The target is small nuclear ribonucleoprotein Sm D2, a core protein of the eukaryotic spliceosome, and the binder is a 119-residue nanobody.

Target sequence: MSDPKIQDLLNKPRSELTEYEVGLVEEYEFTTGPLSLLQTATRTHTQVLISCRNNRKILARVKAFDRHCNMVLENVKEMWTEKPKGGKGRGVNKDRFISKMFLRGDSVILVLLS

Starting nanobody: EVQLLESGGGLVQPGGSLRLSCAASGRTSGVVITAWFRQAPGKERELVSEINLGRRTDYADSVKGRFTISRDNSKNTLYLQMNSLKPEDTAVYYCNADFPRGTELVEYWGQGTLVTVSS

Here is the predicted structure of the unmutated complex.
């Protein structure tokens, strides 16, 4: 349970907070909220597996993230399956390497520590 | 294409201050990470400070409390305010930035500016 001061800060618009107070709120949110997995991965340099809405899977290290799940990713392996035009034959698994990329949070379905 | 140009280096006595600037020109929209690195003679280049997503800042332990990184987006300029300078801060300081290009981030470096701290 947060102390009374953090609850007061959480009830204010971010525009009314000082930079120091924003830092307190973000630390609380990143250690106790649903984004704690990203904070852990960033701090420990652990790879994550990310499922995206465009049927891509991404294996990468998280360099940075924000409260909207936007991410800077490094050593990225992007993976997907392509089906042949006309539907004949098996789908083909594809991948590519990207040394660093920006991933929009609205593309993210699921993040797992790998 | 982006070019980064550092300025503000020079000779300063121990305990003194300097402010480094890094002006970005070219296709500068969408910058994601900006940073200062330094390299002393005979040593590896090391991160000094950076501004990440959400405008979160980080500092090397050796400069915490003495250096302040900031960015003026209206001028496309990154700054490093260096206070309480020590001889061990002597190095070439490099500006570094990541800009988007399609799905990738592309890293750019400046040419460096020399800071010498000596009595």
């Amino acid at each position: 349970m947060s102390d009374p001061k953090i609850q007061d800060l959480l009830n204010k618009p971010r525009s009314e907070l000082t930079e120091y107070e924003v830092g307190l709120v973000e630390e609380y949110e990143f250690t106790t909220g649903p984004l704690s997995l990203l904070q852990t991965a960033t701090r420990t340099h652990t790879q994550v597996l990310i499922s995206c809405r465009n049927n891509r899977k991404i294996l990468a290290r998280v360099k940075a993230f924000d409260r909207h799940c936007n991410m800077v990713l490094e050593n990225v392996k992007e993976m997907w399956t392509e089906k042949p035009k006309g539907g004949k034959g098996r789908g083909v698994n594809k991948d590519r390497f990207i040394s660093k990329m920006f991933l929009r949070g609205d593309s993210v379905i699921l993040v797992l520590l790998s | 294409e982006v070019q980064l140009l550092e300025s503000g280096g020079g000779l300063v006595q121990p305990g003194g201050s300097l402010r480094l600037s890094c002006a970005a020109s070219g296709r500068t929209s969408g910058v994601v990470i900006t940073a200062w690195f330094r390299q002393a003679p005979g040593k590896e280049r090391e991160l000094v400070s950076e501004i990440n997503l959400g405008r979160r800042t980080d500092y090397a332990d050796s400069v915490k409390g003495r250096f302040t990184i900031s960015r003026d987006n209206s001028k496309n300029t990154l700054y490093l305010q260096m206070n309480s300078l020590k001889p061990e801060d002597t190095a070439v300081y490099y500006c570094n930035a990541d800009f988007p290009r399609g799905t990738e981030l592309v890293e750019y470096w400046g040419q460096g500016t020399l800071v010498t701290v000596s009595s």

The site spans a strand surface (target K63 to D66, N70 to V72 and K100 to F102) and nearby helices (E19, E26, F30, Q39 and T42). Both chains are numbered sequentially, so nanobody positions follow no antibody scheme. Every structure and outcome here is computed, and none has been measured. Each trial mutates the nanobody and compares it with the reference, the best design so far.

## Trial 1: L105E

L105 in CDR3 rests against target V72, K100, M101 and F102, and its backbone hydrogen-bonds to that of K100. Glutamate here is predicted to be very harmful, leaving no reliable binding pose. A charged group probably cannot replace leucine on this largely nonpolar patch, even with a lysine nearby.

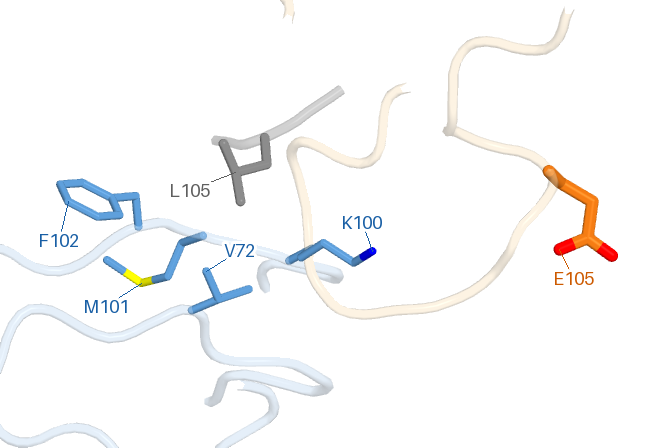
L105E beside target V72, K100, M101 and F102, with the old side chain gray, the new one orange and target residues blue. The close-ups each come from a single predicted structure, whose polar contacts are dashed; a bond that most other predictions lack is treated as absent in the text.

## Trial 2: N52D

N52 in CDR2 lies against target A64. The aspartate variant scores above the starting design and becomes the reference. D52 still touches A64, but elsewhere nanobody R55 gains a salt bridge to target E19, and T103 gains contact with target M101 and a backbone hydrogen bond to F102. Nanobody L53 loses target M71. The benefit may be indirect, through a small change in how the loops settle.

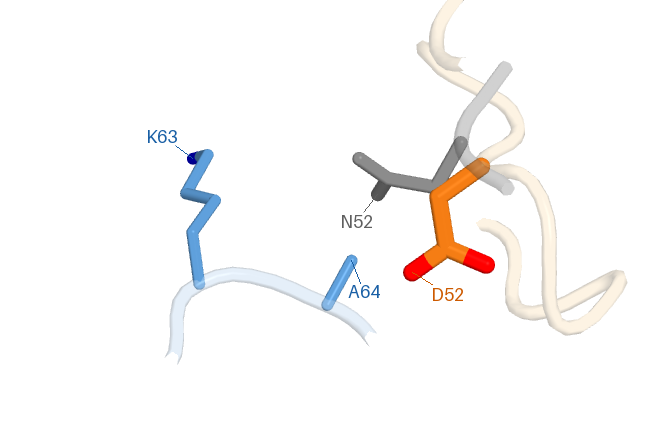
N52D with target K63 and A64.

## Trial 3: E50G

E50 in CDR2 forms a salt bridge with target K63. Computed binding goes down with glycine, which makes no lasting contact. Nanobody L53 regains target M71, but the R55 bridge to E19 and a hydrogen bond from R56 to the target F65 backbone disappear. The E50 charge pair therefore seems to help position the rest of the loop.

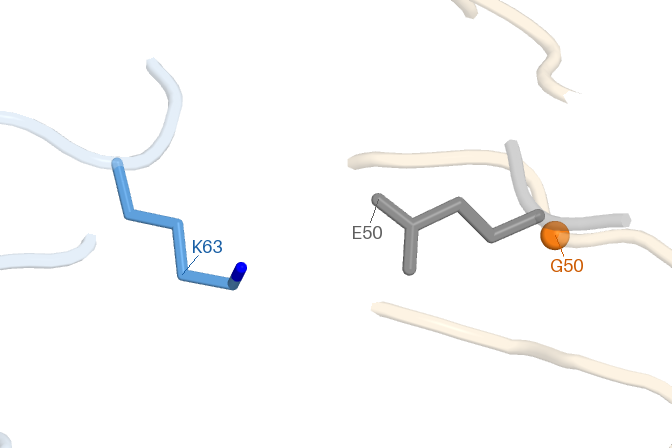
E50G with target K63.

## Trial 4: R55K

R55 in CDR2 pairs with target E19 and leans on V22. Lysine scores far below the reference, and the complex cannot be placed with confidence. Positive charge alone is evidently insufficient. Arginine's longer reach and broad guanidinium group, which can donate several hydrogen bonds, may be what suits this acidic helix.

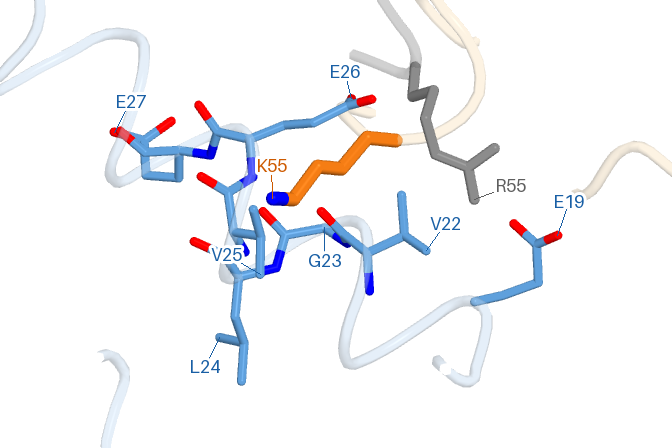
R55K near target E19, V22 and E26.

## Trial 5: L53W

L53 in CDR2 sits among target A64, F65, D66 and N70. Tryptophan is expected to hurt badly, and no dependable pose emerges. Its rigid double ring is probably too bulky for the space that leucine occupies.

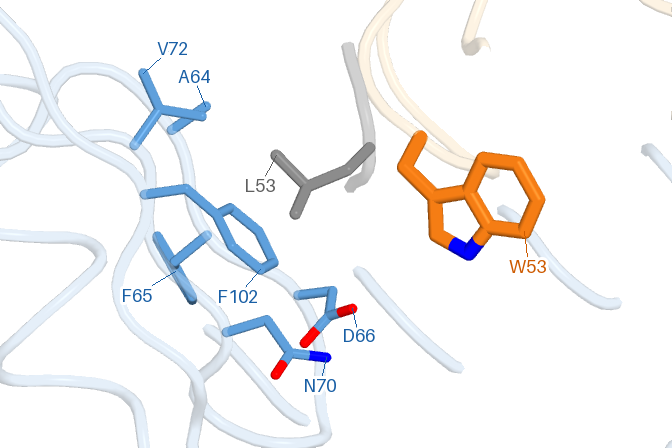
L53W among target A64, F65, D66 and N70.

## Trial 6: R56L

R56 in CDR2 contacts target F30 and F65, and hydrogen-bonds to Q39 and the F65 backbone. The leucine variant underperforms severely in silico, with no well-defined complex. Leucine could offer nonpolar contact to the aromatic rings, but its side chain is shorter and donates no hydrogen bonds, which may explain the loss.

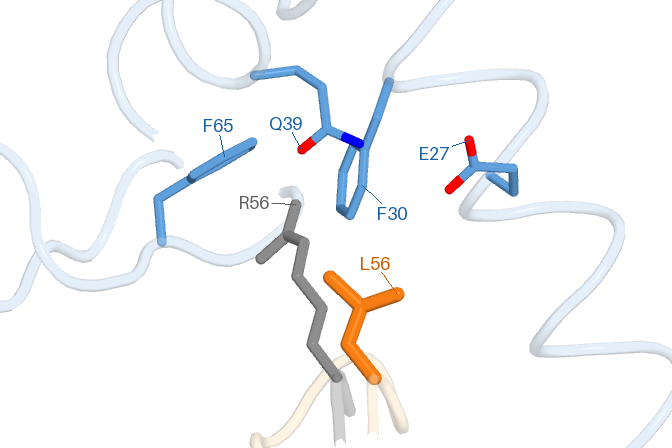
R56L near target F30, Q39 and F65.

## Trial 7: L53A

This mutation trims the leucine that touches target A64, F65, D66 and N70 down to a methyl group. Computed binding falls steeply, and the docking becomes uncertain. Alanine likely leaves the space underfilled. Together with the tryptophan result, this suggests a limited range of acceptable sizes.

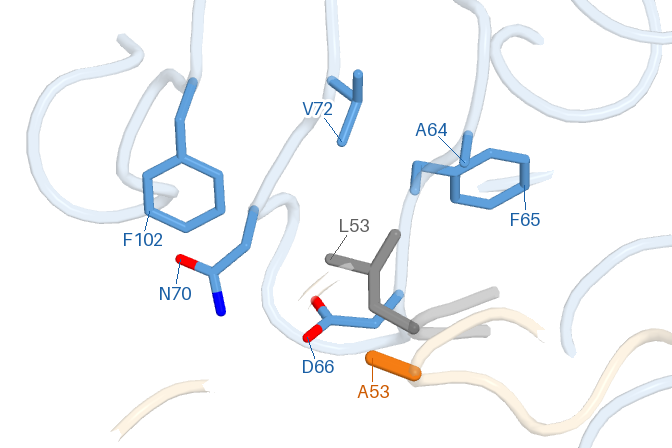
L53A among target A64, F65, D66 and N70.

## Trial 8: R56E

Glutamate reverses the charge of the arginine that meets target F30, Q39 and F65. The change is predicted to be strongly harmful and yields no trustworthy pose. A carboxylate cannot donate a hydrogen bond to a backbone carbonyl, so it is a poor substitute for arginine here.

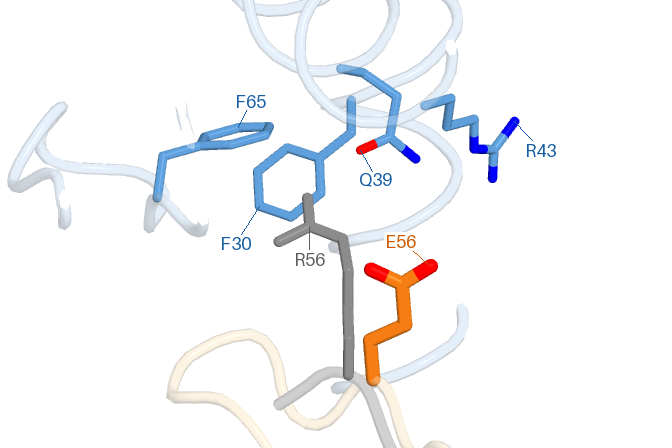
R56E near target F30, Q39, R43 and F65.

## Trial 9: R56S

Serine puts a small polar group in place of the same arginine, next to target F30, Q39 and F65. It scores well below the reference, again without a settled pose. A hydroxyl can donate a hydrogen bond, but on so short a side chain it probably cannot reach arginine's partners.

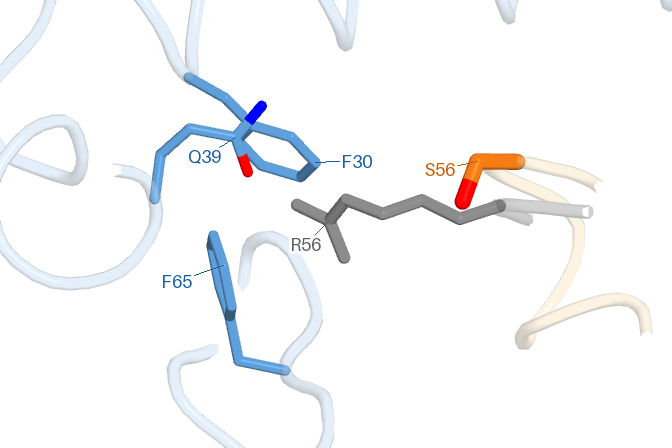
R56S near target F30, Q39 and F65.

## Trial 10: D98E

D98 in CDR3 forms a salt bridge with target K100. Glutamate is predicted to be helpful, and the reference now carries N52D+D98E. E98 makes the same bridge, so the contacts alone do not explain the gain. The extra methylene may let the charges meet with less strain.

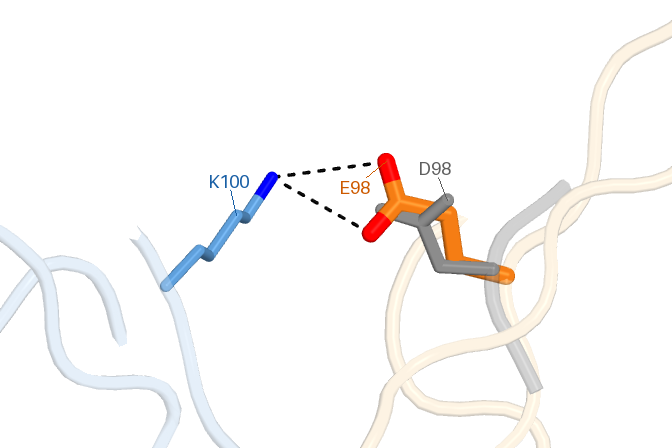
D98E with target K100.

## Trial 11: F99V

F99 in CDR3 has no consistent contact with the target. With valine, computed binding drops sharply and the pose is unresolved. No lost target contact accounts for this, although the ring might support the shape of CDR3 from within the nanobody.

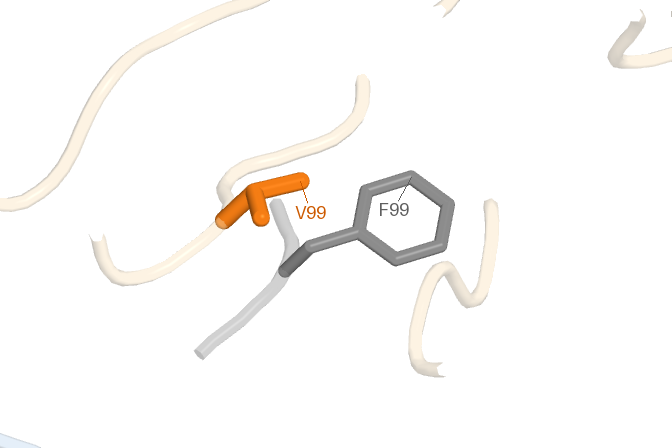
F99V, with no target residue close enough to draw.

## Trial 12: R56P

In the current reference, R56 only grazes target Q39 and T42. Proline is expected to hurt greatly and gives no credible complex. It restricts the backbone, but since three other replacements also fare badly, the loss of arginine itself is the simpler explanation. The light contacts seen in this model may understate its role.

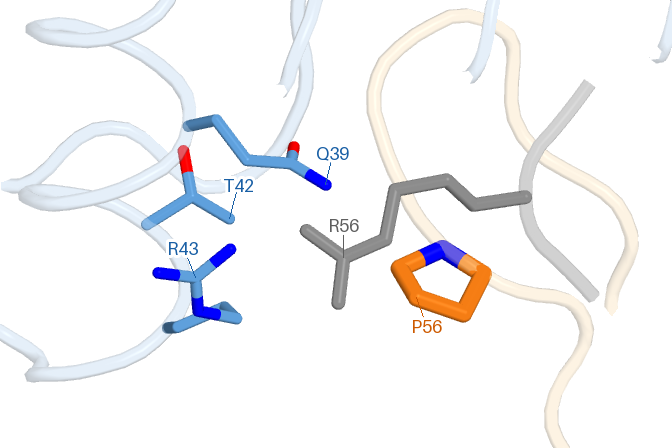
R56P near target Q39, T42 and R43.

## Trial 13: V32D

V32 in CDR1 nestles against target V72 and F102. The aspartate variant underperforms by a wide margin in silico, and its placement is unreliable. Burying a carboxylate against two hydrophobic side chains would strip away its water without supplying a partner, a likely cause of the drop.

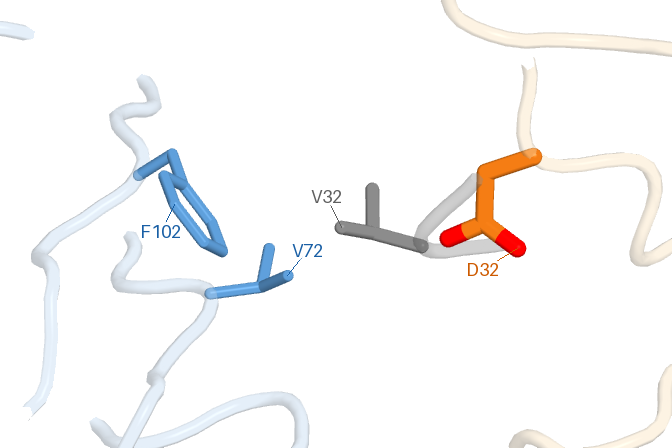
V32D beside target V72 and F102.

## Trial 14: L53I

Isoleucine shifts the branch point of the leucine that contacts target A64, F65, D66 and N70. It is predicted to be harmless, scoring about level with the reference, and is not carried forward. I53 touches the same four residues, while nanobody I33 picks up contact with target K63. Similar volume and hydrophobicity appear sufficient to preserve the fit.

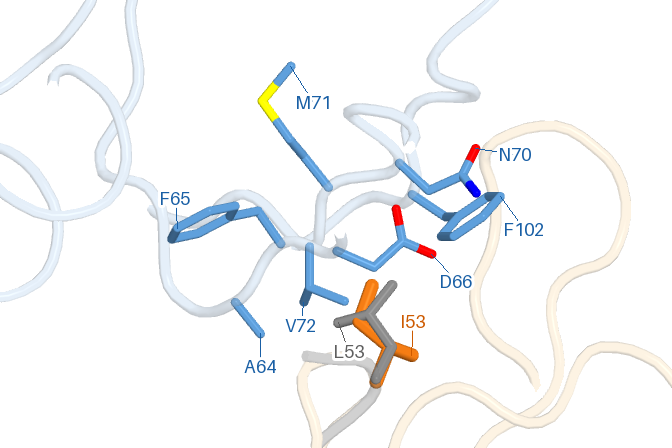
L53I among target A64, F65, D66 and N70.

## Trial 15: T34N

T34 in CDR1 makes no persistent contact with the target. Asparagine scores far below the reference, with no convincing pose. The interface offers no explanation. Threonine favors strand conformations more than asparagine does, so the effect could arise within the nanobody's fold.

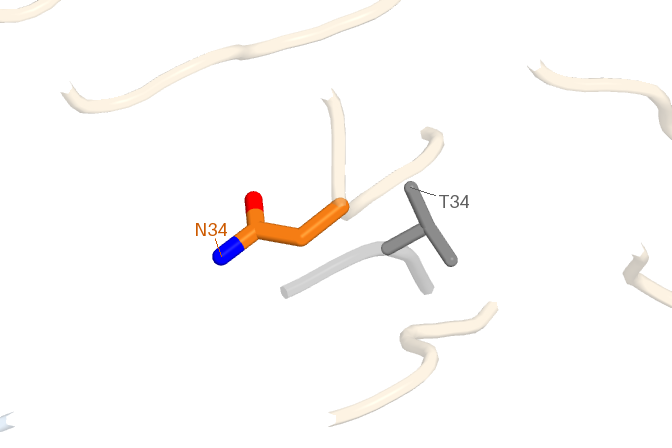
T34N, with no target residue near enough to show.

## Trial 16: R55G

R55 now forms salt bridges with both target E19 and E26. Glycine is predicted to be highly harmful, and the model finds no firm binding arrangement. Removing the side chain forfeits both bridges and may loosen the loop. As with lysine, the result points to a need for arginine's particular reach and shape.

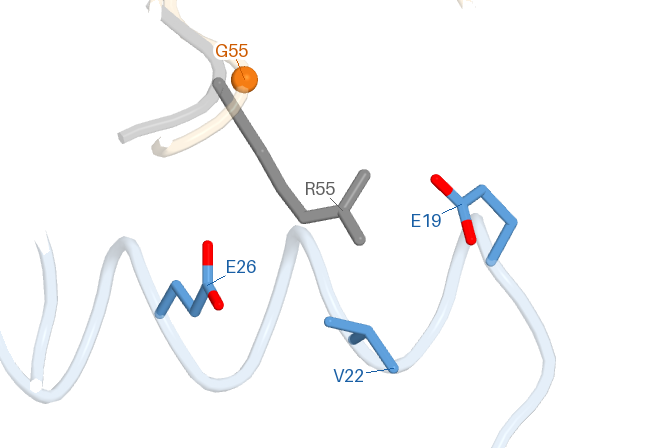
R55G near target E19, V22 and E26.

## Trial 17: L53M

Methionine offers an unbranched chain in place of the leucine lying against target A64, F65, D66 and N70. This variant outperforms the reference in silico and replaces it, giving N52D+L53M+D98E. M53 keeps all four contacts and adds target M71, and nanobody I33 gains K63. Because that I33 contact also appears with isoleucine, which brings no gain, methionine's flexible reach to M71 is the likelier reason.

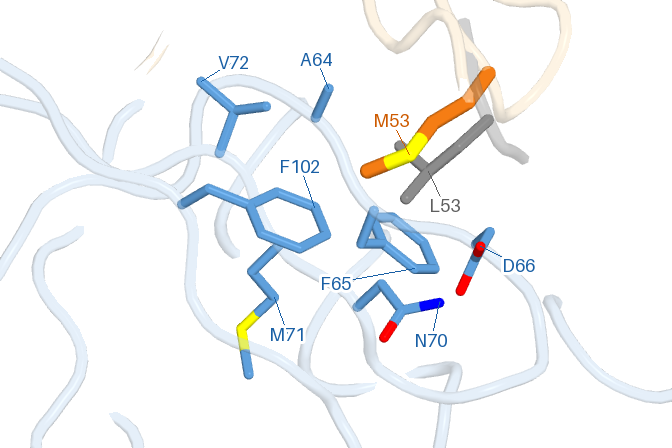
L53M among target A64, F65, D66, N70 and M71.

## Trial 18: L105K

L105 covers target K100, M101 and F102. Computed binding goes down markedly with lysine, and no clear pose remains. Repulsion from K100 may contribute, but glutamate is also very harmful here, so the common cause is probably a charge placed where nonpolar packing is needed.

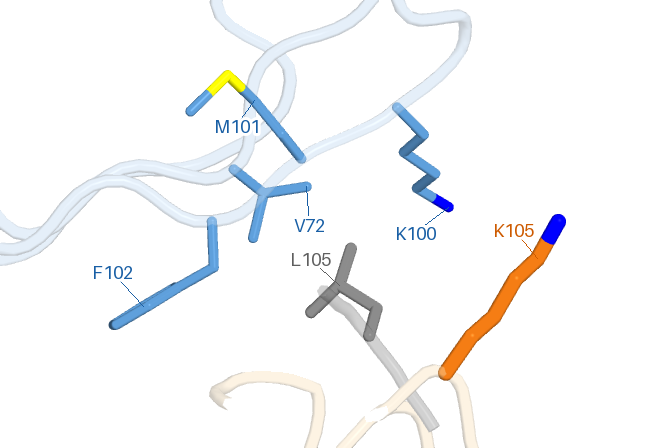
L105K beside target V72, K100, M101 and F102.

## Trial 19: G54R

G54 in CDR2 only brushes target F30 and F65. Arginine is expected to hurt substantially, and the reference stands. The pose shifts, with R54 contacting target F30, F65 and D66 and hydrogen-bonding to Q39 and the F65 backbone. Meanwhile nanobody M53 loses target N70, R55 loses its bridge to E26, and R56 loses its bond to the F65 backbone. The new arginine seems to compete for the partners of R56, displacing contacts worth more than those it adds.

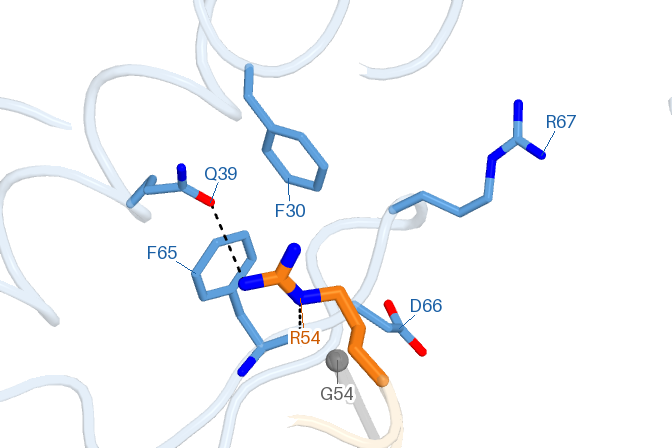
G54R near target F30, Q39, F65 and D66.

## The resulting design

The best design is N52D+L53M+D98E. It scores far above the starting nanobody, and its interface is predicted with moderate confidence.

Final sequence: EVQLLESGGGLVQPGGSLRLSCAASGRTSGVVITAWFRQAPGKERELVSEIDMGRRTDYADSVKGRFTISRDNSKNTLYLQMNSLKPEDTAVYYCNAEFPRGTELVEYWGQGTLVTVSS

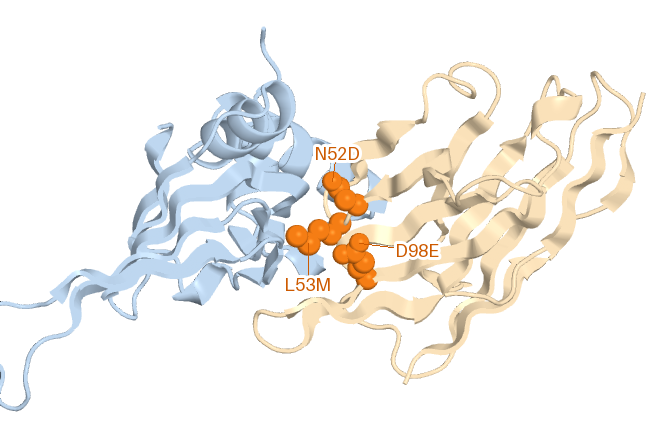
The whole final complex, with the target pale blue, the nanobody pale orange and the side chains that differ from the start as orange spheres.

## What this target wants from a binder

On the strands, the predictions favor nonpolar packing flanked by acidic residues. Nanobody V32 covers target V72 and F102, and L105 covers K100 to F102, supported by untested contacts from P100 and T103. Position 53 needs a medium-sized hydrophobic side chain, with methionine ahead of leucine and isoleucine. Glutamates at 50 and 98 pair with target K63 and K100, and aspartate is preferred to asparagine at 52.

Toward the helices, the predictions favor two arginines: R55 for target E19 and E26, and R56 for Q39 and the adjacent F65 backbone. No tested substitute matches either.

The changes to avoid, by the same predictions, are charge at 32 or 105, a very small or very bulky residue at 53, loss of the acid at 50, and arginine in place of G54. F99 and T34 are also best kept, since the one replacement tried at each is predicted to be very harmful even though neither steadily touches the target.